Target, a cupin domain-containing protein from Alphaproteobacteria: MRRIPILALAATFGWFGPVAVEAQTPANTAVHSGHGADHRLFTPDGIRWTAAPPSFRRGAEASLLYGDPAREGPFVLRLRFPDGYVIAPHRHTGAEILTVLSGTFALGVGEDPARGEVTRMTAGSFTAMPAGMAHYARAEGETVVQLNSVGPWQITYINPGDDPRRQ

Starting minibinder: MFRGISLEQRDKFIEIMREYAEEFGLDEDAWDRYWFAFQIELEKHGPPELDDEEYEDFFPRVMRFLVTGDEEDLREFLR

Folding the sequences together gives this model.
Amino acid sequence: MRRIPILALAATFGWFGPVAVEAQTPANTAVHSGHGADHRLFTPDGIRWTAAPPSFRRGAEASLLYGDPAREGPFVLRLRFPDGYVIAPHRHTGAEILTVLSGTFALGVGEDPARGEVTRMTAGSFTAMPAGMAHYARAEGETVVQLNSVGPWQITYINPGDDPRRQ
Amino acid sequence: MFRGISLEQRDKFIEIMREYAEEFGLDEDAWDRYWFAFQIELEKHGPPELDDEEYEDFFPRVMRFLVTGDEEDLREFLR
Repeated sequence: MRRIPILALAATFGWFGPVAVEAQTPANTAVHSGHGADHRLFTPDGIRWTAAPPSFRRGAEASLLYGDPAREGPFVLRLRFPDGYVIAPHRHTGAEILTVLSGTFALGVGEDPARGEVTRMTAGSFTAMPAGMAHYARAEGETVVQLNSVGPWQITYINPGDDPRRQ
Repeated sequence: MFRGISLEQRDKFIEIMREYAEEFGLDEDAWDRYWFAFQIELEKHGPPELDDEEYEDFFPRVMRFLVTGDEEDLREFLR
């Protein structure tokens, strides 16, 4: 078995409290990628859509336009949601800058959709959500958003039972 | 150029990810980062298009590389 990328931490003096097992960092080939070409330019027809990461409920699609969400640094991601798609309350470690490109992204702030109200963000709408801010959303019609953030990418669901990775 | 992974192929990737999480102790918090690394490696080095059968053989090999760093599993696909 080859090396697993685990960060080894020196114990603090006199304290062997939890050694944070950093979330493993994926290996890559010799050239750290995500930027392959010197110039990144996409027209709308040139956007390539792939299924979204495991943290998303099945049905969302993503396109990575810039950067590497697996590592520190800025990245730009587009997300496409089918009509009626629900994103349960969650938070990220990084701030999120989100622009709605098409459809309607009904965004709620907080941890409980039953007690909150949503803002219907139509095409052209913008929000900047600080790191750690809990939020939830629903797509009304097929909806495309663009997300600018900083890695490493991480999602923590408020209710762990809503996390698709635990299902 | 790599065209992306279908929803069905994603289902298979998640099953492989769950197996590897148990075997190698991968935190669920890391799964998305492995997903993005998977996409980036395929875009950089993968074939322009794979059918469902090719993805079934390919996913475990790429996932093992991402976890262990051993490029042997990728050799057939990088040449």

All structures and binding outcomes here are computer predictions, not measurements.

## Candidate 1

What would you expect if E41D and E43R were applied to the binder?

Result: Expect weaker binding. The binder's E41 hydrogen-bonds to target T29; the shorter aspartate loses those bonds in a shifted pose. R43 also puts a positive charge beside target R40. Either could be costly. Substitutions are kept only when a candidate improves, so the starting design remains the running best.

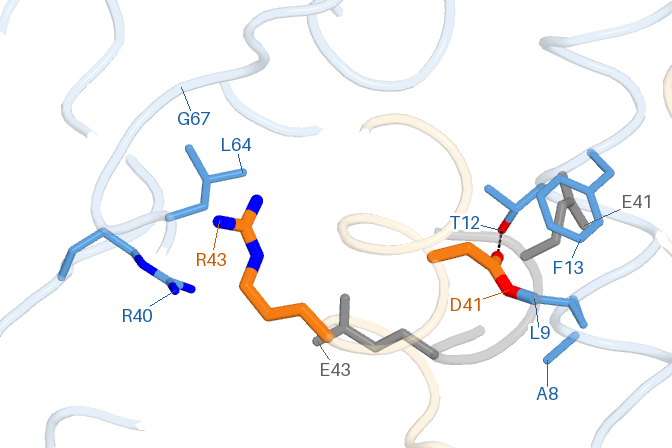
E41D and E43R near target R40, L64 and G67, with old side chains gray, new ones orange and target residues blue. Each close-up shows one of several predicted models, with close polar atoms joined by dashes; the text goes by what most predictions agree on, which may be fewer bonds.

## Candidate 2

Do E28S and A30G render the binder less effective?

Result: Yes, it is predicted to be far less effective. Serine keeps E28's packing against target R165 but loses the salt bridge to target R166, and the binder docks differently. Glycine may also destabilize the second helix.

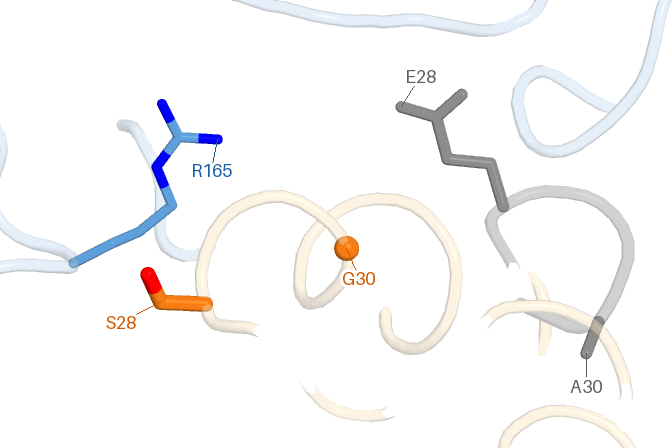
E28S and A30G, with target R165.

## Candidate 3

Say we engineer in D27Q and V67E. Gain, loss, or no real change?

Result: A large predicted loss. The binder's D27 only grazes target Q24, and V67 has no lasting target contact, so direct contacts explain little. The pose moves, breaking the salt bridge from binder E8 to target R58.

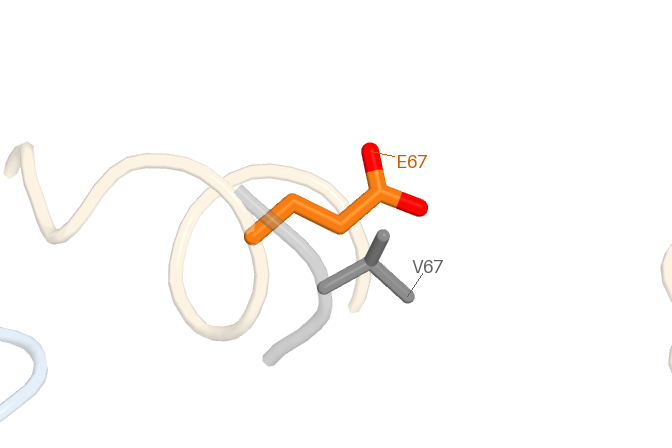
V67E, with no target residue close enough to show.

## Candidate 4

How does a binder with D32N and E43D compare with the running best?

Result: It is predicted to underperform badly, and no reliable pose emerges. The binder's D32 hydrogen-bonds to target S55 and W153, while E43 hardly reaches the target. Asparagine swaps an accepting oxygen for a donor group, making D32N the likelier cause, though it is not tested alone.

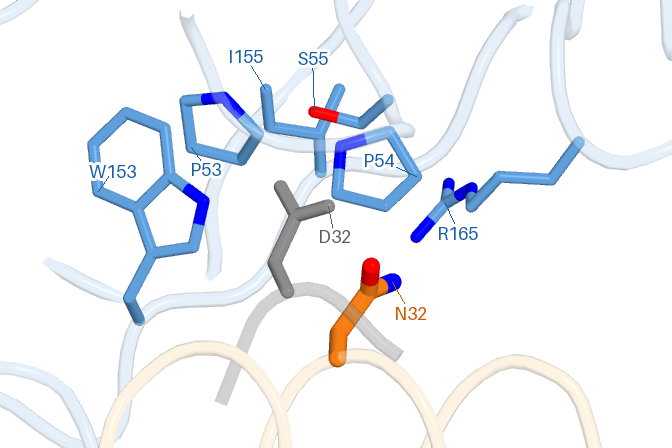
D32N laid onto the earlier pose, near target P53, S55 and W153.

## Candidate 5

Do Y34V and V67A hurt binding?

Result: Yes, severely, according to the prediction. The binder's Y34 rests against target P26, a contact valine loses as the pose shifts. Aromatic rings pack well on proline, and valine is also a poorer helix former. Position 67 stays off the interface.

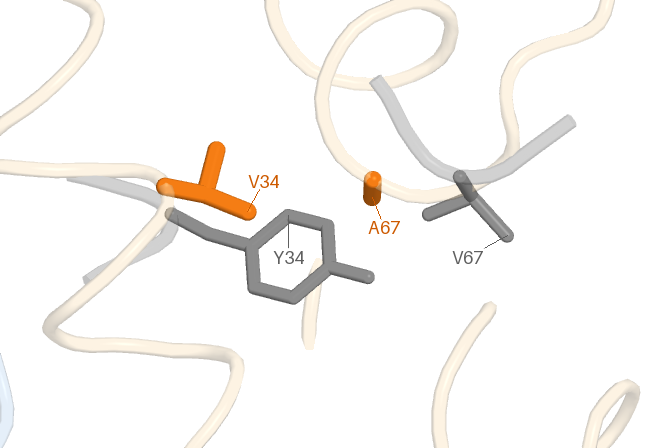
Y34V and V67A, with no target residue within drawing range.

## Candidate 6

What would you expect from F2Y and L7F?

Result: Expect stronger binding. The binder's L7 touches target A51 and G59; phenylalanine extends that patch to target R58, A60 and E61, plausibly because its broad ring covers more surface. Y2 packs against target R48, replacing F2's backbone hydrogen bond there. Binder E43 also gains a salt bridge to target R40. The credit cannot be divided, and both substitutions enter the running best.

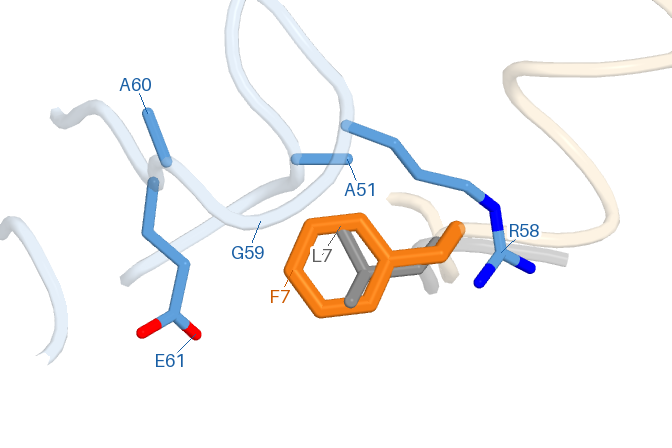
L7F beside target A51, R58, G59, A60 and E61.

## Candidate 7

Do G4P and L74I make the binder less effective?

Result: No, it is predicted to be more effective. Where glycine only brushes target W49 and T50, proline packs against both and may stiffen the binder's opening loop. Position 74 skims target T29 before and after. Elsewhere, binder Y34 gains a hydrogen bond to the backbone of target T25, while Y2 loses its packing. Both substitutions are carried forward.

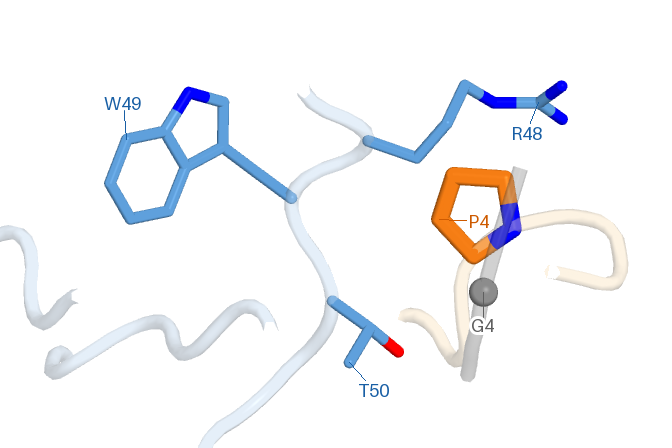
G4P beside target R48, W49 and T50.

## Candidate 8

Say we introduce E43L and P48V. Gain, loss, or no real change?

Result: A large loss is predicted. The binder's E43 now hydrogen-bonds to target H35 and pairs with target R40, and leucine's side chain can do neither. Position 48 stays clear of the target, although removing its proline could reshape a binder loop.

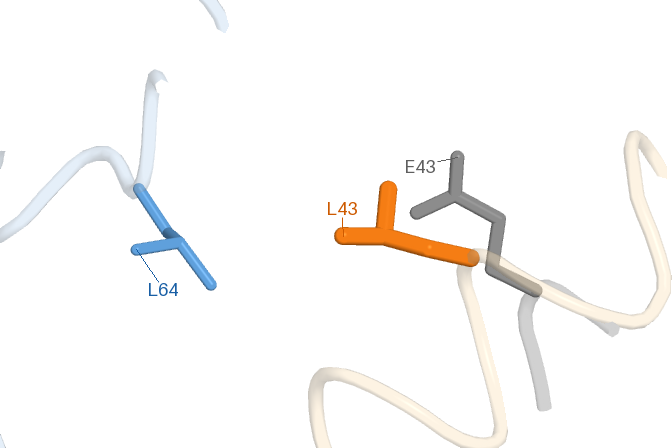
E43L, with target L64.

## Candidate 9

How does a binder with L50T and E76K measure up to the running best?

Result: It is predicted to fall far short. Neither position holds a target contact before or after, yet the pose shifts. An effect on the binder's own fold or charge is possible, but the contacts give no direct explanation.

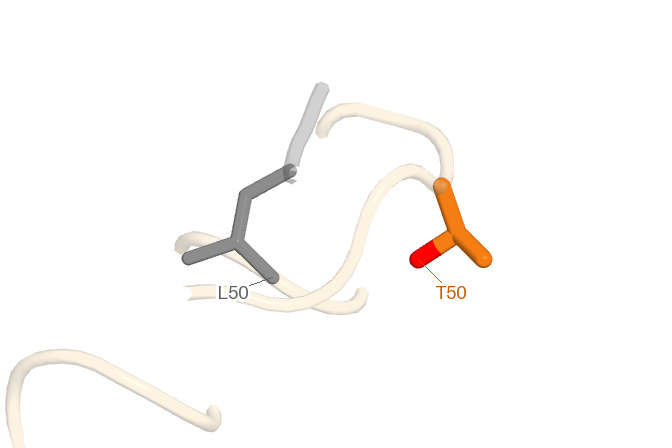
L50T, with no target residue close enough to show.

## Candidate 10

Do F7D and Y34I hurt binding?

Result: Yes, modelled binding suffers greatly. Of F7's patch, aspartate retains only target R58. Isoleucine gives up Y34's packing along target Q24, T25 and P26, and its hydrogen bond. Both sites appear to suit a broad ring, though their effects are mixed here.

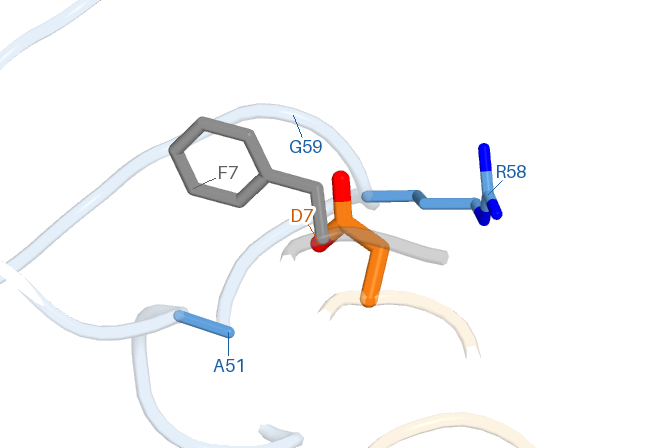
F7D near target A51, R58 and G59.

## Candidate 11

What would you expect if P48V and E76K were combined?

Result: Expect much weaker binding. Neither residue engages the target, so direct contacts do not account for the displaced pose. This also cautions against blaming candidate 8 wholly on E43L.

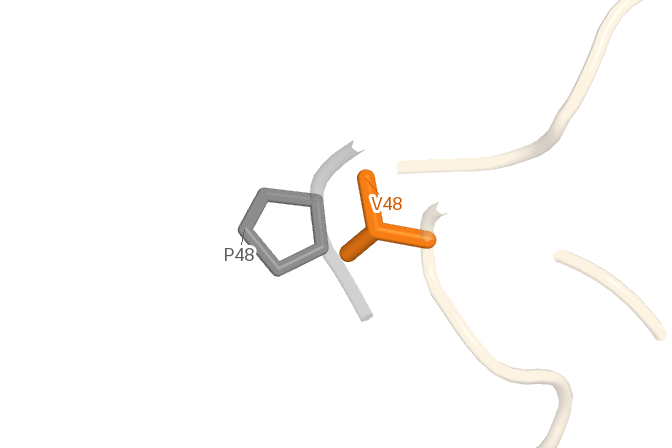
P48V, with no target residue within drawing range.

## Candidate 12

Do W31Q and L50T render the binder less effective?

Result: Yes, much less so in the prediction. Like tryptophan, glutamine touches target P54 and R165, and it adds a hydrogen bond to the latter's backbone, but the pose shifts. The large ring may support this site better, although L50T, shared with candidate 9, could be responsible.

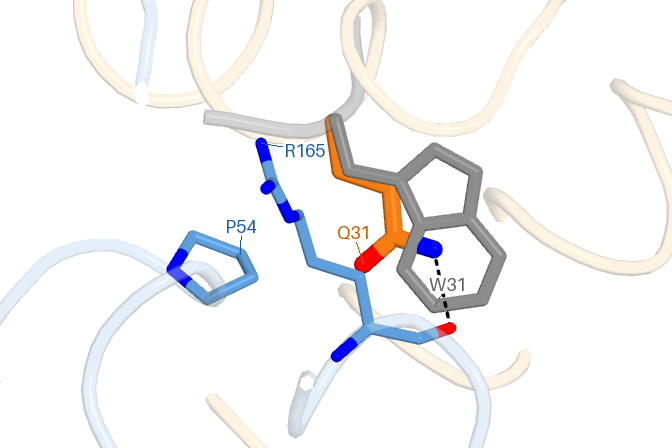
W31Q beside target P54 and R165.

## Candidate 13

Say we make D29E and E43L. Gain, loss, or no real change?

Result: A large computed loss. The binder's D29 forms a salt bridge with target R166, despite the like-charged target D163 nearby. The longer glutamate lies against target Q154 instead. L43 finds target L64 but forfeits the polar bonds to target H35 and R40.

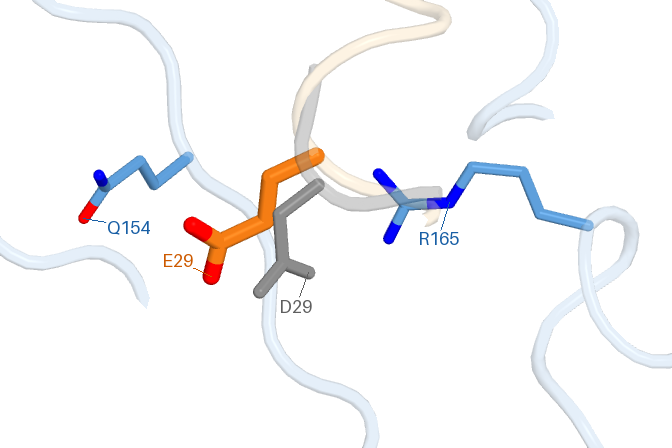
D29E near target Q154 and R165.

## Candidate 14

How does a binder with R10S and I40N compare with the running best?

Result: It probably underperforms, as modelled. The binder's R10 hydrogen-bonds to the backbone of target A52, P53 and F56, apparently beyond serine's reach. Polar asparagine loses I40's packing against target H35, L64 and D68. The overall pose holds, suggesting local costs.

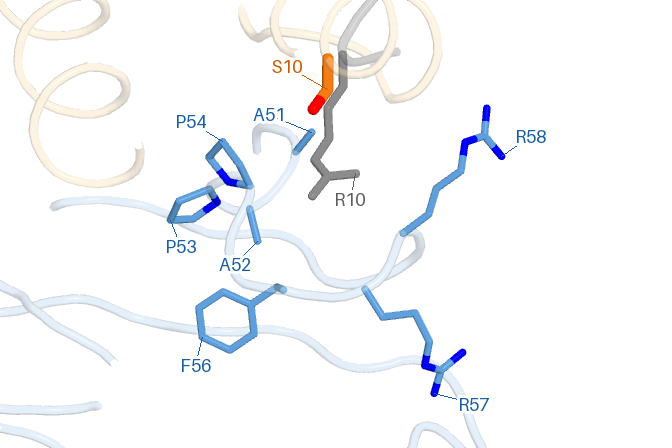
R10S near target A52, P53 and F56.

## Candidate 15

Do D29E and H45N hurt binding?

Result: Yes, heavily, in the prediction. E29 again misses target R166. Asparagine loses H45's hydrogen bond to target T29 and its packing on target T29 and V31, perhaps loosening the end of the binder's second helix.

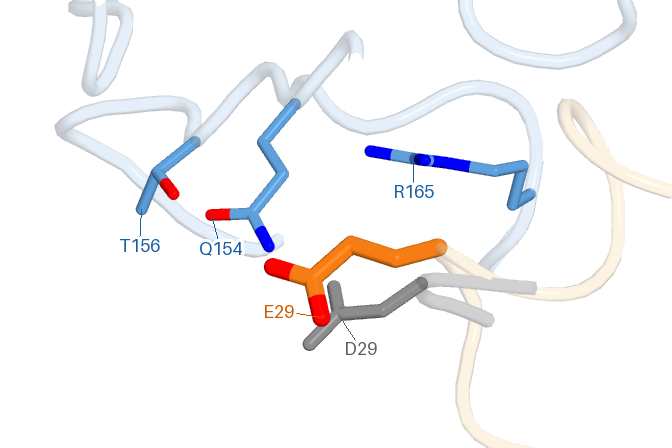
D29E near target Q154, T156 and R165.

## Candidate 16

What would you expect from I40M and L78A?

Result: Expect far weaker binding. In a shifted pose, methionine keeps target D68 but loses target H35 and L64, so hydrophobicity alone may not suffice at position 40. L78 only grazes target T29, and trimming it might instead disturb the binder's own packing.

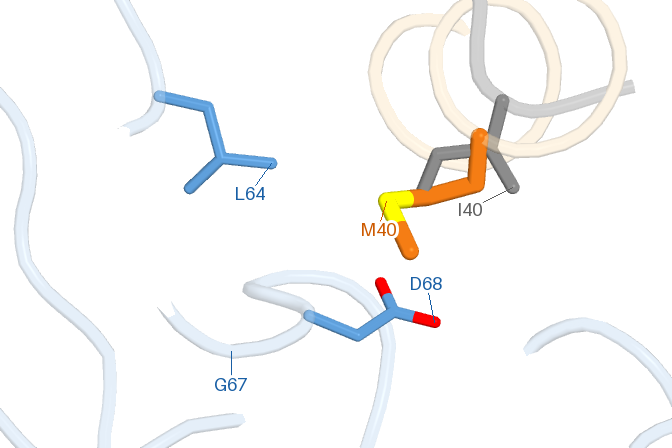
I40M near target L64, G67 and D68.

## Candidate 17

Do P4L and L26K make the binder less effective?

Result: Yes, far less effective by prediction. Leucine, like the original glycine, only skims target W49 and T50, consistent with proline's ring fitting there. K26 loses a faint contact with target Q24, and the neighboring binder residues G25 and D27 lose their backbone hydrogen bonds to it.

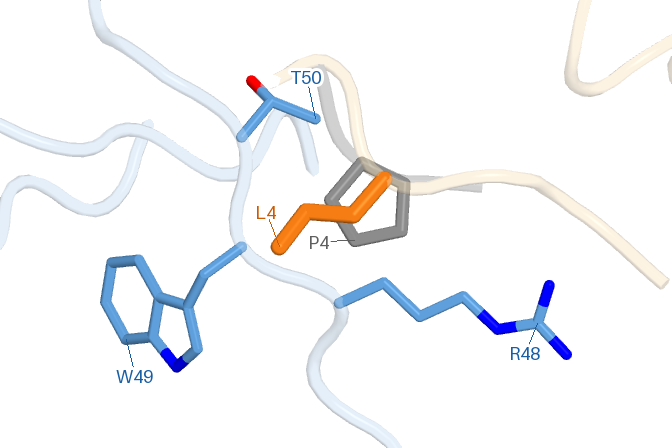
P4L beside target R48, W49 and T50.

## Candidate 18

Say we engineer in D27S and D29E. Gain, loss, or no real change?

Result: A predicted loss. Serine adds a hydrogen bond to target Q24 and E29 makes one to target Q154, but the salt bridge from position 29 to target R166 disappears. Every candidate with D29E loses that bridge and fares worse, suggesting that length matters as well as charge.

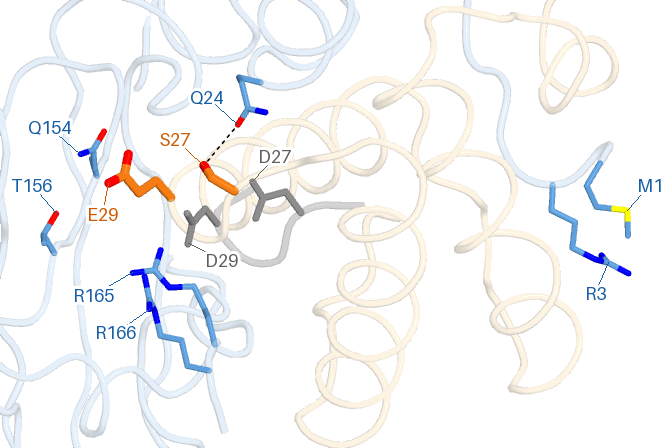
D27S and D29E near target Q24, Q154 and R166.

## What the predictions favor

The best design is candidate 7, which carries F2Y, G4P, L7F and L74I. It is predicted to bind far better than the start, with a confidently modelled interface.

Final sequence: MYRPISFEQRDKFIEIMREYAEEFGLDEDAWDRYWFAFQIELEKHGPPELDDEEYEDFFPRVMRFLVTGDEEDIREFLR

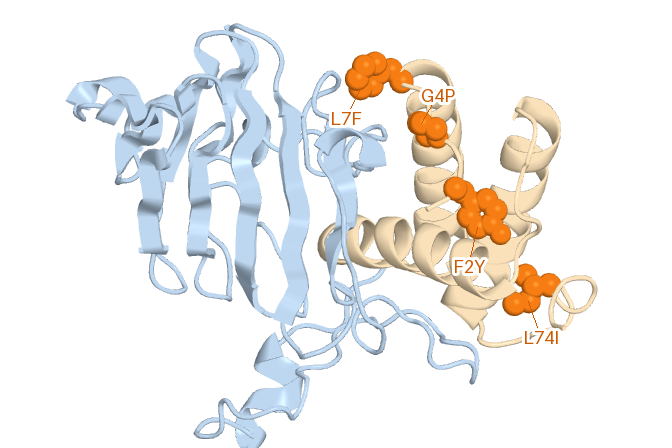
The final complex, with the target pale blue, the binder pale orange and changed side chains as orange spheres.

Because substitutions come in pairs, each preference is an inference. Along target W49 to E61, the predictions favor proline at binder position 4, an aromatic ring at 7 and a long hydrogen-bond donor, arginine, at 10.

The binder's second helix carries much of the interface. It favors acidic E28 and D29 facing target R166, D32 bonding to target S55 and W153, and E43 facing target H35 and R40. Packing comes from binder W31 on target P54, Y34 on target P26 and I40 on target L64, while binder E41 and H45 hydrogen-bond to target T29.

The predictions argue against shrinking those rings, neutralizing or resizing those acids, and placing positive charge beside target R40. Binder positions 48, 50 and 76 also call for caution, since changes there accompany large predicted losses without touching the target.